# A helical minibinder for a Vibrio vulnificus DUF7674 protein

The binder covers a largely helical face of a DUF7674 family protein from Vibrio vulnificus, where acidic side chains mingle with hydrophobic ones. Its first helix makes most of the contacts, and its second meets the edge of the site. All structures and binding outcomes here come from computational prediction, not measurement.

Target sequence: MKRSISSASFILQLIEVVPELRVVYDEHIADYDELLEHVFMADVTRFAECLFAQKSHSDTLSRLIMFIDKAYSSDDEELKELISVSFLENISKKDNTYLEFISLLSPELKLELSKYD

Starting binder: QSEEEKAEIEKRVSKLIQAFAKAQQRPFERALKRFARLALKEEDVEEVIERIEELEEAEGEELEELLEKYVEELQ

Predicted starting complex, target first:
């Protein structure tokens, strides 16, 4: 039986790859006193959409998406579920920039996202 | 069991928080975060799920009243 340790480890590694997320993480801990993985990953979606909408920090966004794509390609089903349910499903389909934003995703992530149409 | 139930609460609350953040309804967002923090520590999971379901269906003034009520009851 697998624990959710791999999901928490993934999030800490994501912050190492994308240090800009440290502010989001610190605010999360201040709000909840602990790491709530699904809540935090939804905030990561908002962070990524904000970066895209501002057309700034494109290197930051690239690092974030590449690391999420790598994690989604793993054999860890709990990690894949976290990415699918909390990162992908929370992408705002009603934004005018939706199609441009999701064009940044790998084919595998786009396929998973299509399950929520 | 308990871990699976807490994960379900976490996922549902995450969806509600994101909906209010997107709609820029800051007062409800803060109240909902307070509710989430209290609800995840509550032992009566069935009651918490019922309250979440009511929050998912509520709008406007009813939503505000339910959030205030549930936060007060869980404290």
């Amino acid at each position: 039986m697998k624990r959710s340790i791999s999901s928490a480890s993934f999030i800490l590694q994501l912050i190492e790859v994308v240090p800009e997320l440290r502010v989001v993480y610190d605010e999360h801990i201040a709000d909840y006193d602990e790491l709530l993985e699904h809540v935090f990953m939804a905030d990561v979606t908002r962070f990524a959409e904000c970066l895209f909408a501002q057309k700034s920090h494109s290197d930051t966004l690239s690092r974030l998406i590449m690391f999420i794509d790598k994690a989604y390609s793993s054999d860890d089903e709990e990690l894949k579920e976290l990415i699918s349910v909390s990162f992908l499903e929370n992408i705002s389909k009603k934004d005018n920039t939706y199609l441009e934003f999701i064009s940044l995703l790998s084919p595998e992530l786009k396929l998973e996202l299509s399950k929520y149409d | 069991q308990s871990e699976e139930e807490k994960a379900e609460i976490e996922k549902r609350v995450s969806k509600l928080i994101q909906a209010f953040a997107k709609a820029q309804q800051r007062p409800f967002e803060r109240a909902l975060k307070r509710f989430a923090r209290l609800a995840l520590k509550e032992e009566d999971v069935e009651e918490v799920i019922e309250r979440i379901e009511e929050l998912e269906e509520a709008e406007g003034e009813e939503l505000e009243e339910l959030l205030e009520k549930y936060v007060e009851e869980l404290q």

Each variant is made from the baseline, the best design up to that point.

## 1. Lys11Ile

Lys11Ile behaves as a greatly improved binder in the prediction and becomes the baseline. Isoleucine gives up lysine's salt bridge to target Glu81 but still rests against target His38 and Val85. A branched hydrophobic side chain probably suits this patch better than a flexible, charged one.

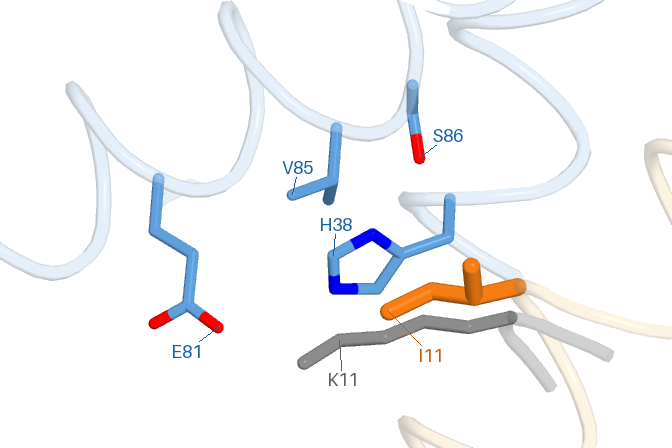
Lys11Ile near target His38, Glu81 and Val85, with the old side chain gray, the new one orange and target residues blue. Each close-up shows one of several predicted models, with close polar atoms joined by dashes; the text follows the consensus of the predictions, so the two can differ.

## 2. Ser14Asn + Lys33Arg

Ser14Asn + Lys33Arg is expected to bind more weakly than the baseline. Asn14 adds a hydrogen bond to the target's His38 backbone, and the salt bridge from position 33 moves from target Asp31 to Asp43. Binder Ile11 and Lys15 both lose contact with target Val85, which may outweigh the gain.

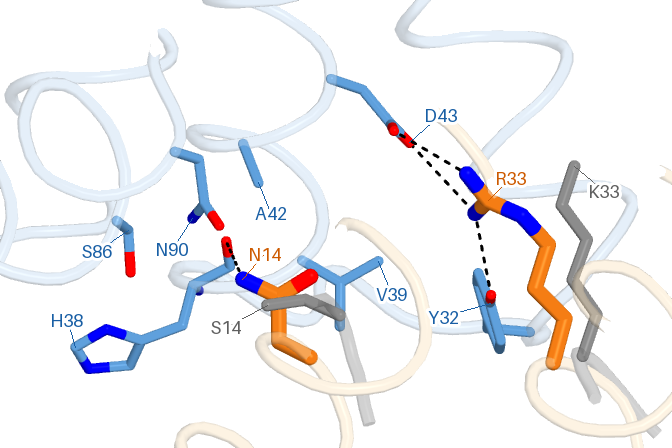
Ser14Asn + Lys33Arg near target Tyr32, His38, Val39 and Asp43.

## 3. Ala7Tyr + Gln18Tyr

Ala7Tyr + Gln18Tyr is predicted to associate far less readily. Tyr7 hydrogen-bonds to target His38, while Tyr18 trades glutamine's bond with target Asp43 for one with Glu49. Binder Ile11 comes away from target Val85, suggesting that the added bulk shifts the helix.

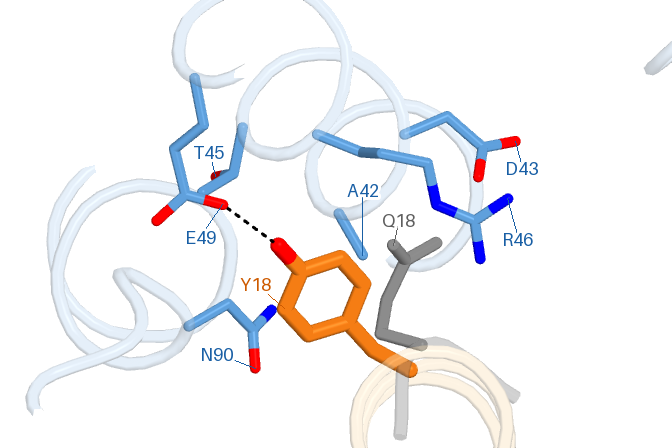
Gln18Tyr near target Ala42, Asp43, Arg46 and Glu49.

## 4. Lys22His + Lys33Tyr

Lys22His + Lys33Tyr is modelled as a badly compromised binder. The lysines had supplied a hydrogen bond to the target's Asn90 backbone and a salt bridge to its Asp31. The variant cannot be placed reliably, so what the rings do instead is unknown.

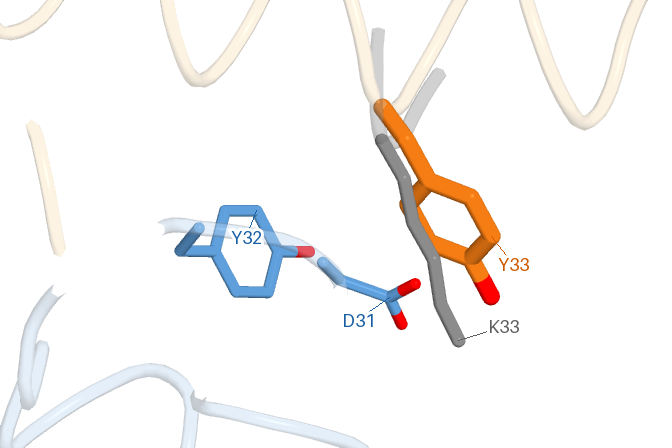
Lys33Tyr near target Asp31 and Tyr32.

## 5. Ala21Tyr + Lys22Leu

Ala21Tyr + Lys22Leu is expected to show much weaker binding. Tyr21 leans on target Arg46, but Leu22 cannot replace lysine's hydrogen bond to the target's Asn90 backbone and only grazes Ser92. Binder Gln18 also loses target Ala42 and Asp43.

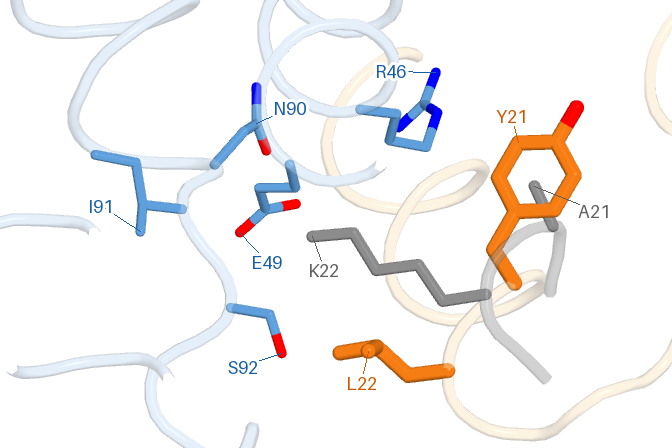
Ala21Tyr + Lys22Leu near target Arg46, Asn90 and Ser92.

## 6. Ile17Lys

Ile17Lys is predicted to associate far less readily. Isoleucine merely brushes target Tyr32, whereas lysine forms a salt bridge with target Asp43. Binder Gln18 loses its bond to that aspartate, and Lys22 its bond to target Asn90. The new charge may be competing for a partner already in use.

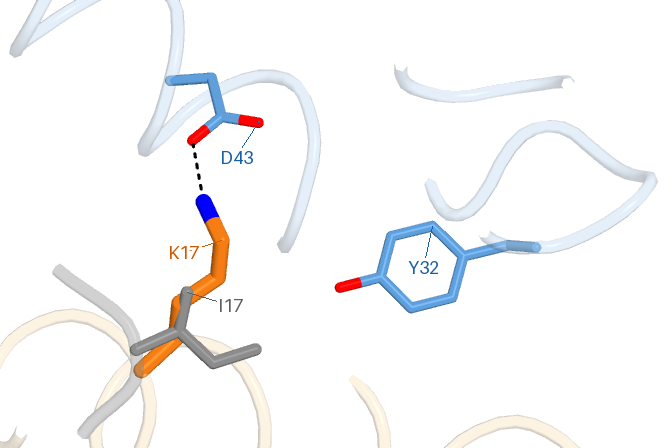
Ile17Lys near target Tyr32 and Asp43.

## 7. Ala21Leu

Ala21Leu behaves as a severely compromised binder in the prediction. Alanine lightly touches target Arg46, but leucine finds no lasting partner, and neighbouring Lys22 loses its bond to the target's Asn90 backbone. Together with the Tyr21 variant, this suggests that bulk here disturbs nearby contacts.

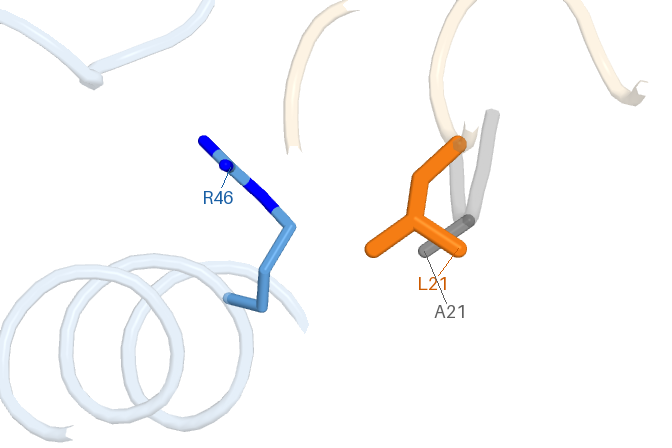
Ala21Leu near target Arg46.

## 8. Ala7Ser + Ile11Pro

Ala7Ser + Ile11Pro is expected to bind much more weakly, and its position on the target is uncertain. Proline replaces the isoleucine lying against target His38 and Val85 and tends to break helices. That makes it the likelier cause, though Ser7 is not tested alone.

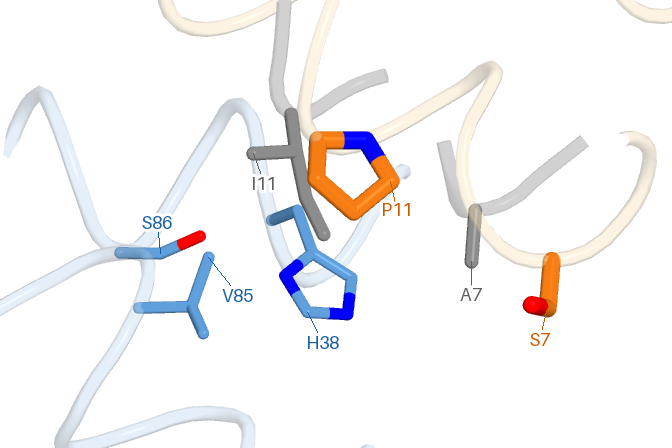
Ala7Ser + Ile11Pro near target His38, Val85 and Ser86.

## 9. Lys15Leu + Lys33Ile

Lys15Leu + Lys33Ile is predicted to associate far less readily, with no dependable binding arrangement. Neither hydrophobic replacement can form the lysines' salt bridges to target Glu89 and Asp31, or Lys15's hydrogen bond to the target's Val85 backbone. Either change could be responsible.

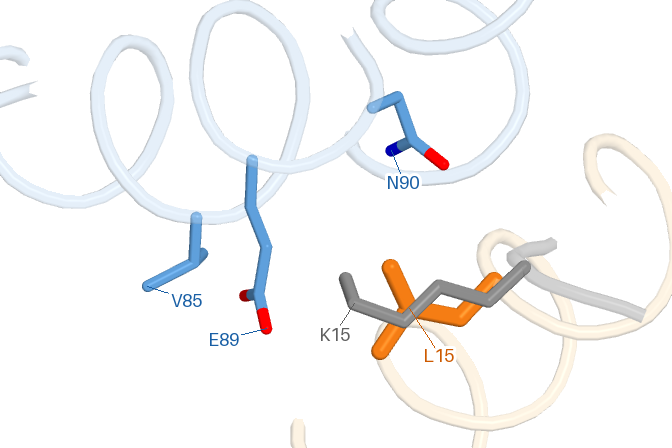
Lys15Leu near target Val85, Glu89 and Asn90.

## 10. Lys6Arg + Lys22Arg

Lys6Arg + Lys22Arg is modelled as an improved binder and becomes the baseline. Arg6 forms a salt bridge with target Glu34, where lysine had no steady partner. Arg22 keeps the bond to the target's Asn90 backbone, lies along Arg46 and Ser92, and pairs with Glu49. Arginine's reach and broad charged tip plausibly help at both positions, though their shares cannot be separated.

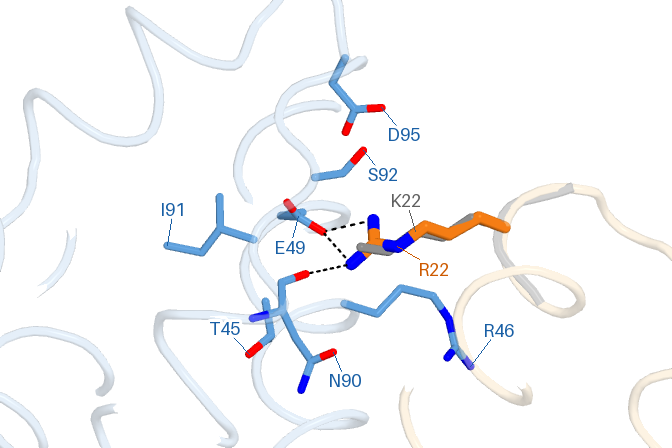
Lys22Arg near target Arg46, Glu49, Asn90 and Ser92.

## 11. Ser14Ala + Gln18Asn

Ser14Ala + Gln18Asn is expected to show much weaker binding. Ala14 keeps target Val39 and adds His38. The shorter Asn18 retains target Arg46 but exchanges Ala42 and Asp43 for Asn90, and binder Arg37 loses its salt bridge to target Asp33. Glutamine's length may matter, although Ala14 could also contribute.

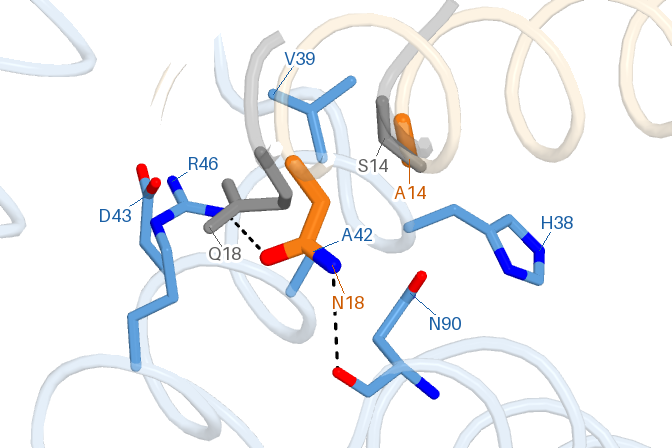
Ser14Ala + Gln18Asn near target Val39, Asp43, Arg46 and Asn90.

## 12. Arg22Phe

Arg22Phe is predicted to associate far less readily. The ring stays against target Arg46 but loses the Glu49 salt bridge, the Asn90 backbone bond and the Ser92 contact. As a lone mutation, it gives the clearest sign that this position depends on polar interactions.

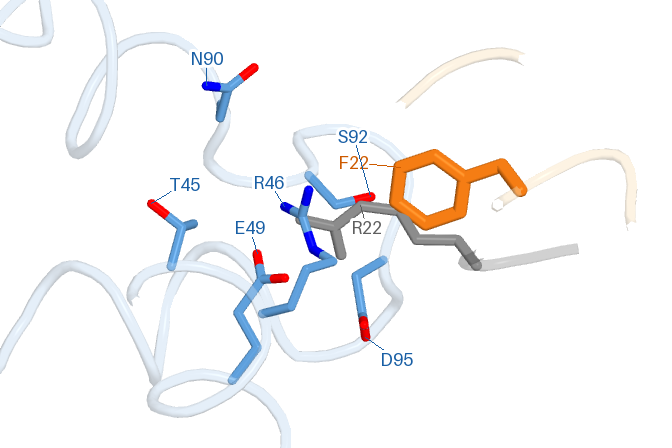
Arg22Phe near target Arg46, Glu49, Asn90 and Ser92.

## 13. Glu10Gln + Arg37Lys

Glu10Gln + Arg37Lys behaves as an improved binder in the prediction and becomes the baseline. Gln10 keeps glutamate's hydrogen bonds to the target's Glu37 and His38 backbone, and now nestles against His38 as well as Leu36 and Val39. Lys37 preserves arginine's contacts with target Tyr32 and Asp33. Removing a negative charge near an acidic surface may help, but neither mutation is isolated.

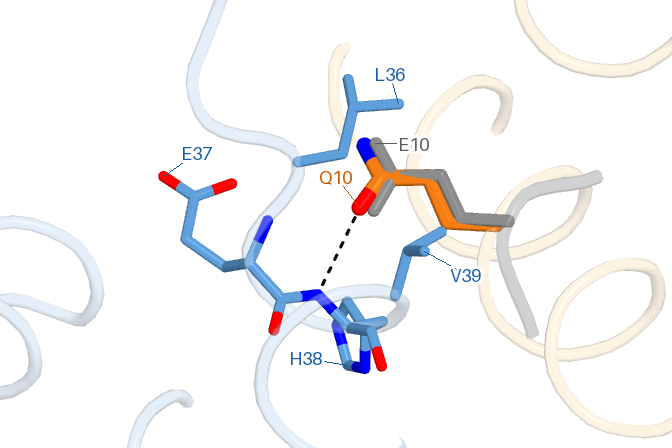
Glu10Gln near target Leu36, Glu37, His38 and Val39.

## 14. Ala36Ile

Ala36Ile is expected to bind on par with the baseline and is not kept. Isoleucine turns a glancing contact with target Tyr32 into a fuller one, and binder Glu3 meets target Lys2 and Arg3. These additions bring no evident benefit.

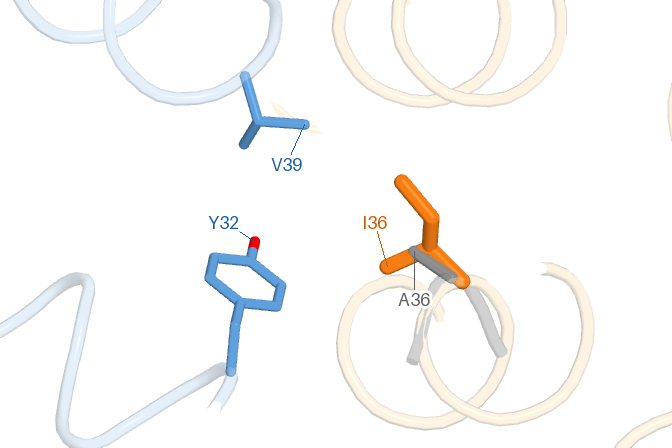
Ala36Ile near target Tyr32 and Val39.

## 15. Arg22Asn + Lys33Phe

Arg22Asn + Lys33Phe is predicted to associate far less readily. Asn22, probably too short, holds none of arginine's contacts. Phe33 stays beside target Asp31 and Tyr32 but cannot form the salt bridge. Binder Gln18 also slips from target Ala42 and Asp43.

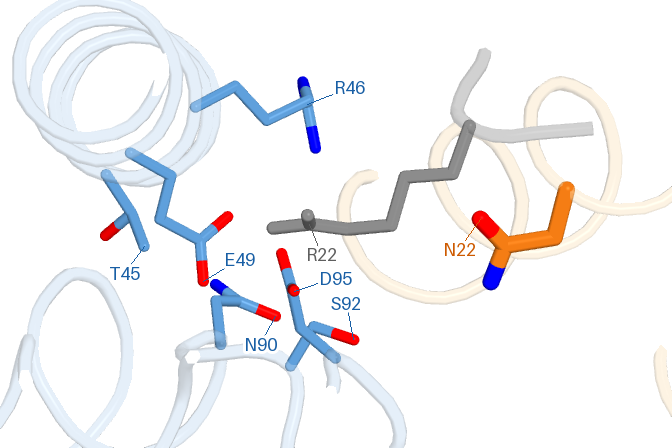
Arg22Asn near target Arg46, Glu49, Asn90 and Ser92.

## 16. Ser14Asn + Arg30Lys

Ser14Asn + Arg30Lys is modelled as a badly compromised binder. Asn14 touches target Val39 as serine does, and neither side chain at position 30 engages the target steadily. Binder Lys15 loses its close fit against target Glu89, but the contacts hardly explain so large a drop.

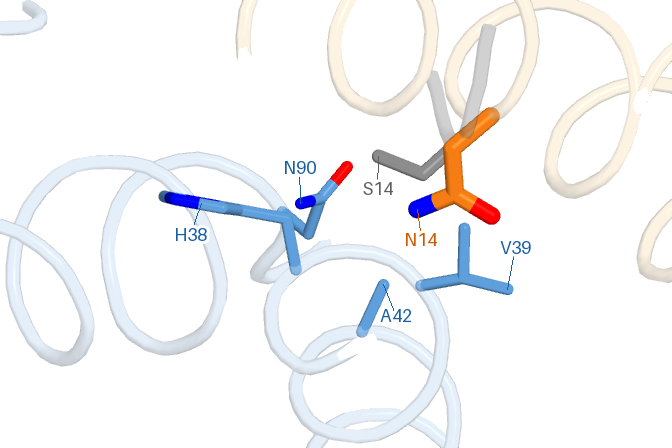
Ser14Asn near target His38, Val39 and Ala42.

## 17. Gln10Val + Ile11Phe

Gln10Val + Ile11Phe is expected to show much weaker binding. Val10 retains only target Leu36, having no side-chain amide to bond with the target backbone. Phe11 keeps target Val85 but loses His38. With both residues off that histidine, this end of the interface is probably poorly anchored.

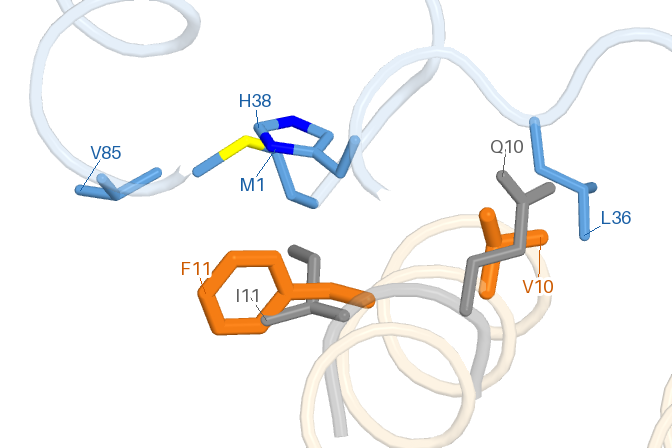
Gln10Val + Ile11Phe near target Leu36, His38 and Val85, with the old binder laid onto the new pose.

## The resulting design

The best design is variant 13, which carries Lys6Arg + Glu10Gln + Lys11Ile + Lys22Arg + Arg37Lys. It is predicted to bind far better than the starting binder, with a confidently modelled interface.

Final binder: QSEEERAEIQIRVSKLIQAFARAQQRPFERALKRFAKLALKEEDVEEVIERIEELEEAEGEELEELLEKYVEELQ

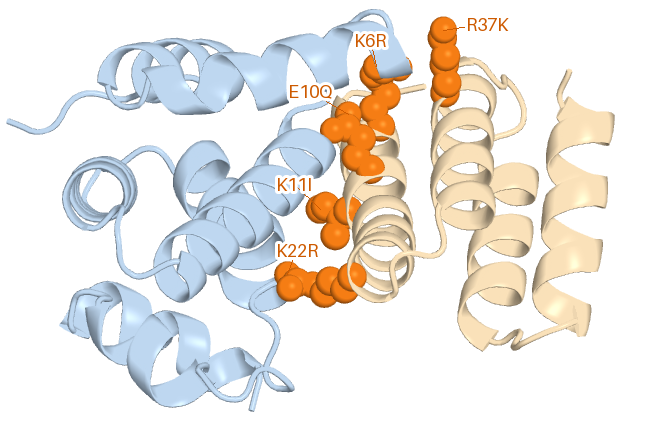
The final complex, with the target pale blue, the binder pale orange and side chains that differ from the start as orange spheres.

## What this target wants

The predictions favor a first helix with hydrophobic Ile11 against target His38 and Val85, beside Gln10 bonding to the target backbone. Further along, they favor small Ser14 at target Val39, Gln18 reaching target Asp43 and Arg46, and a long, positive side chain at position 22, with arginine spanning target Glu49 and Asn90. Binder Arg6, Lys15, Lys33 and Lys37 meet target Glu34, Glu89, Asp31 and Asp33, respectively, while binder Leu40 covers target Leu36.

They disfavor lysine at binder position 17, bulk at 21 and uncharged replacements at 22. Variants altering Ser14, Lys15, Gln18 or Lys33 also fare worse, although always with a second mutation present. Avoid adding a contact at the expense of established ones, especially around target His38, Asp43, Val85 and Asn90.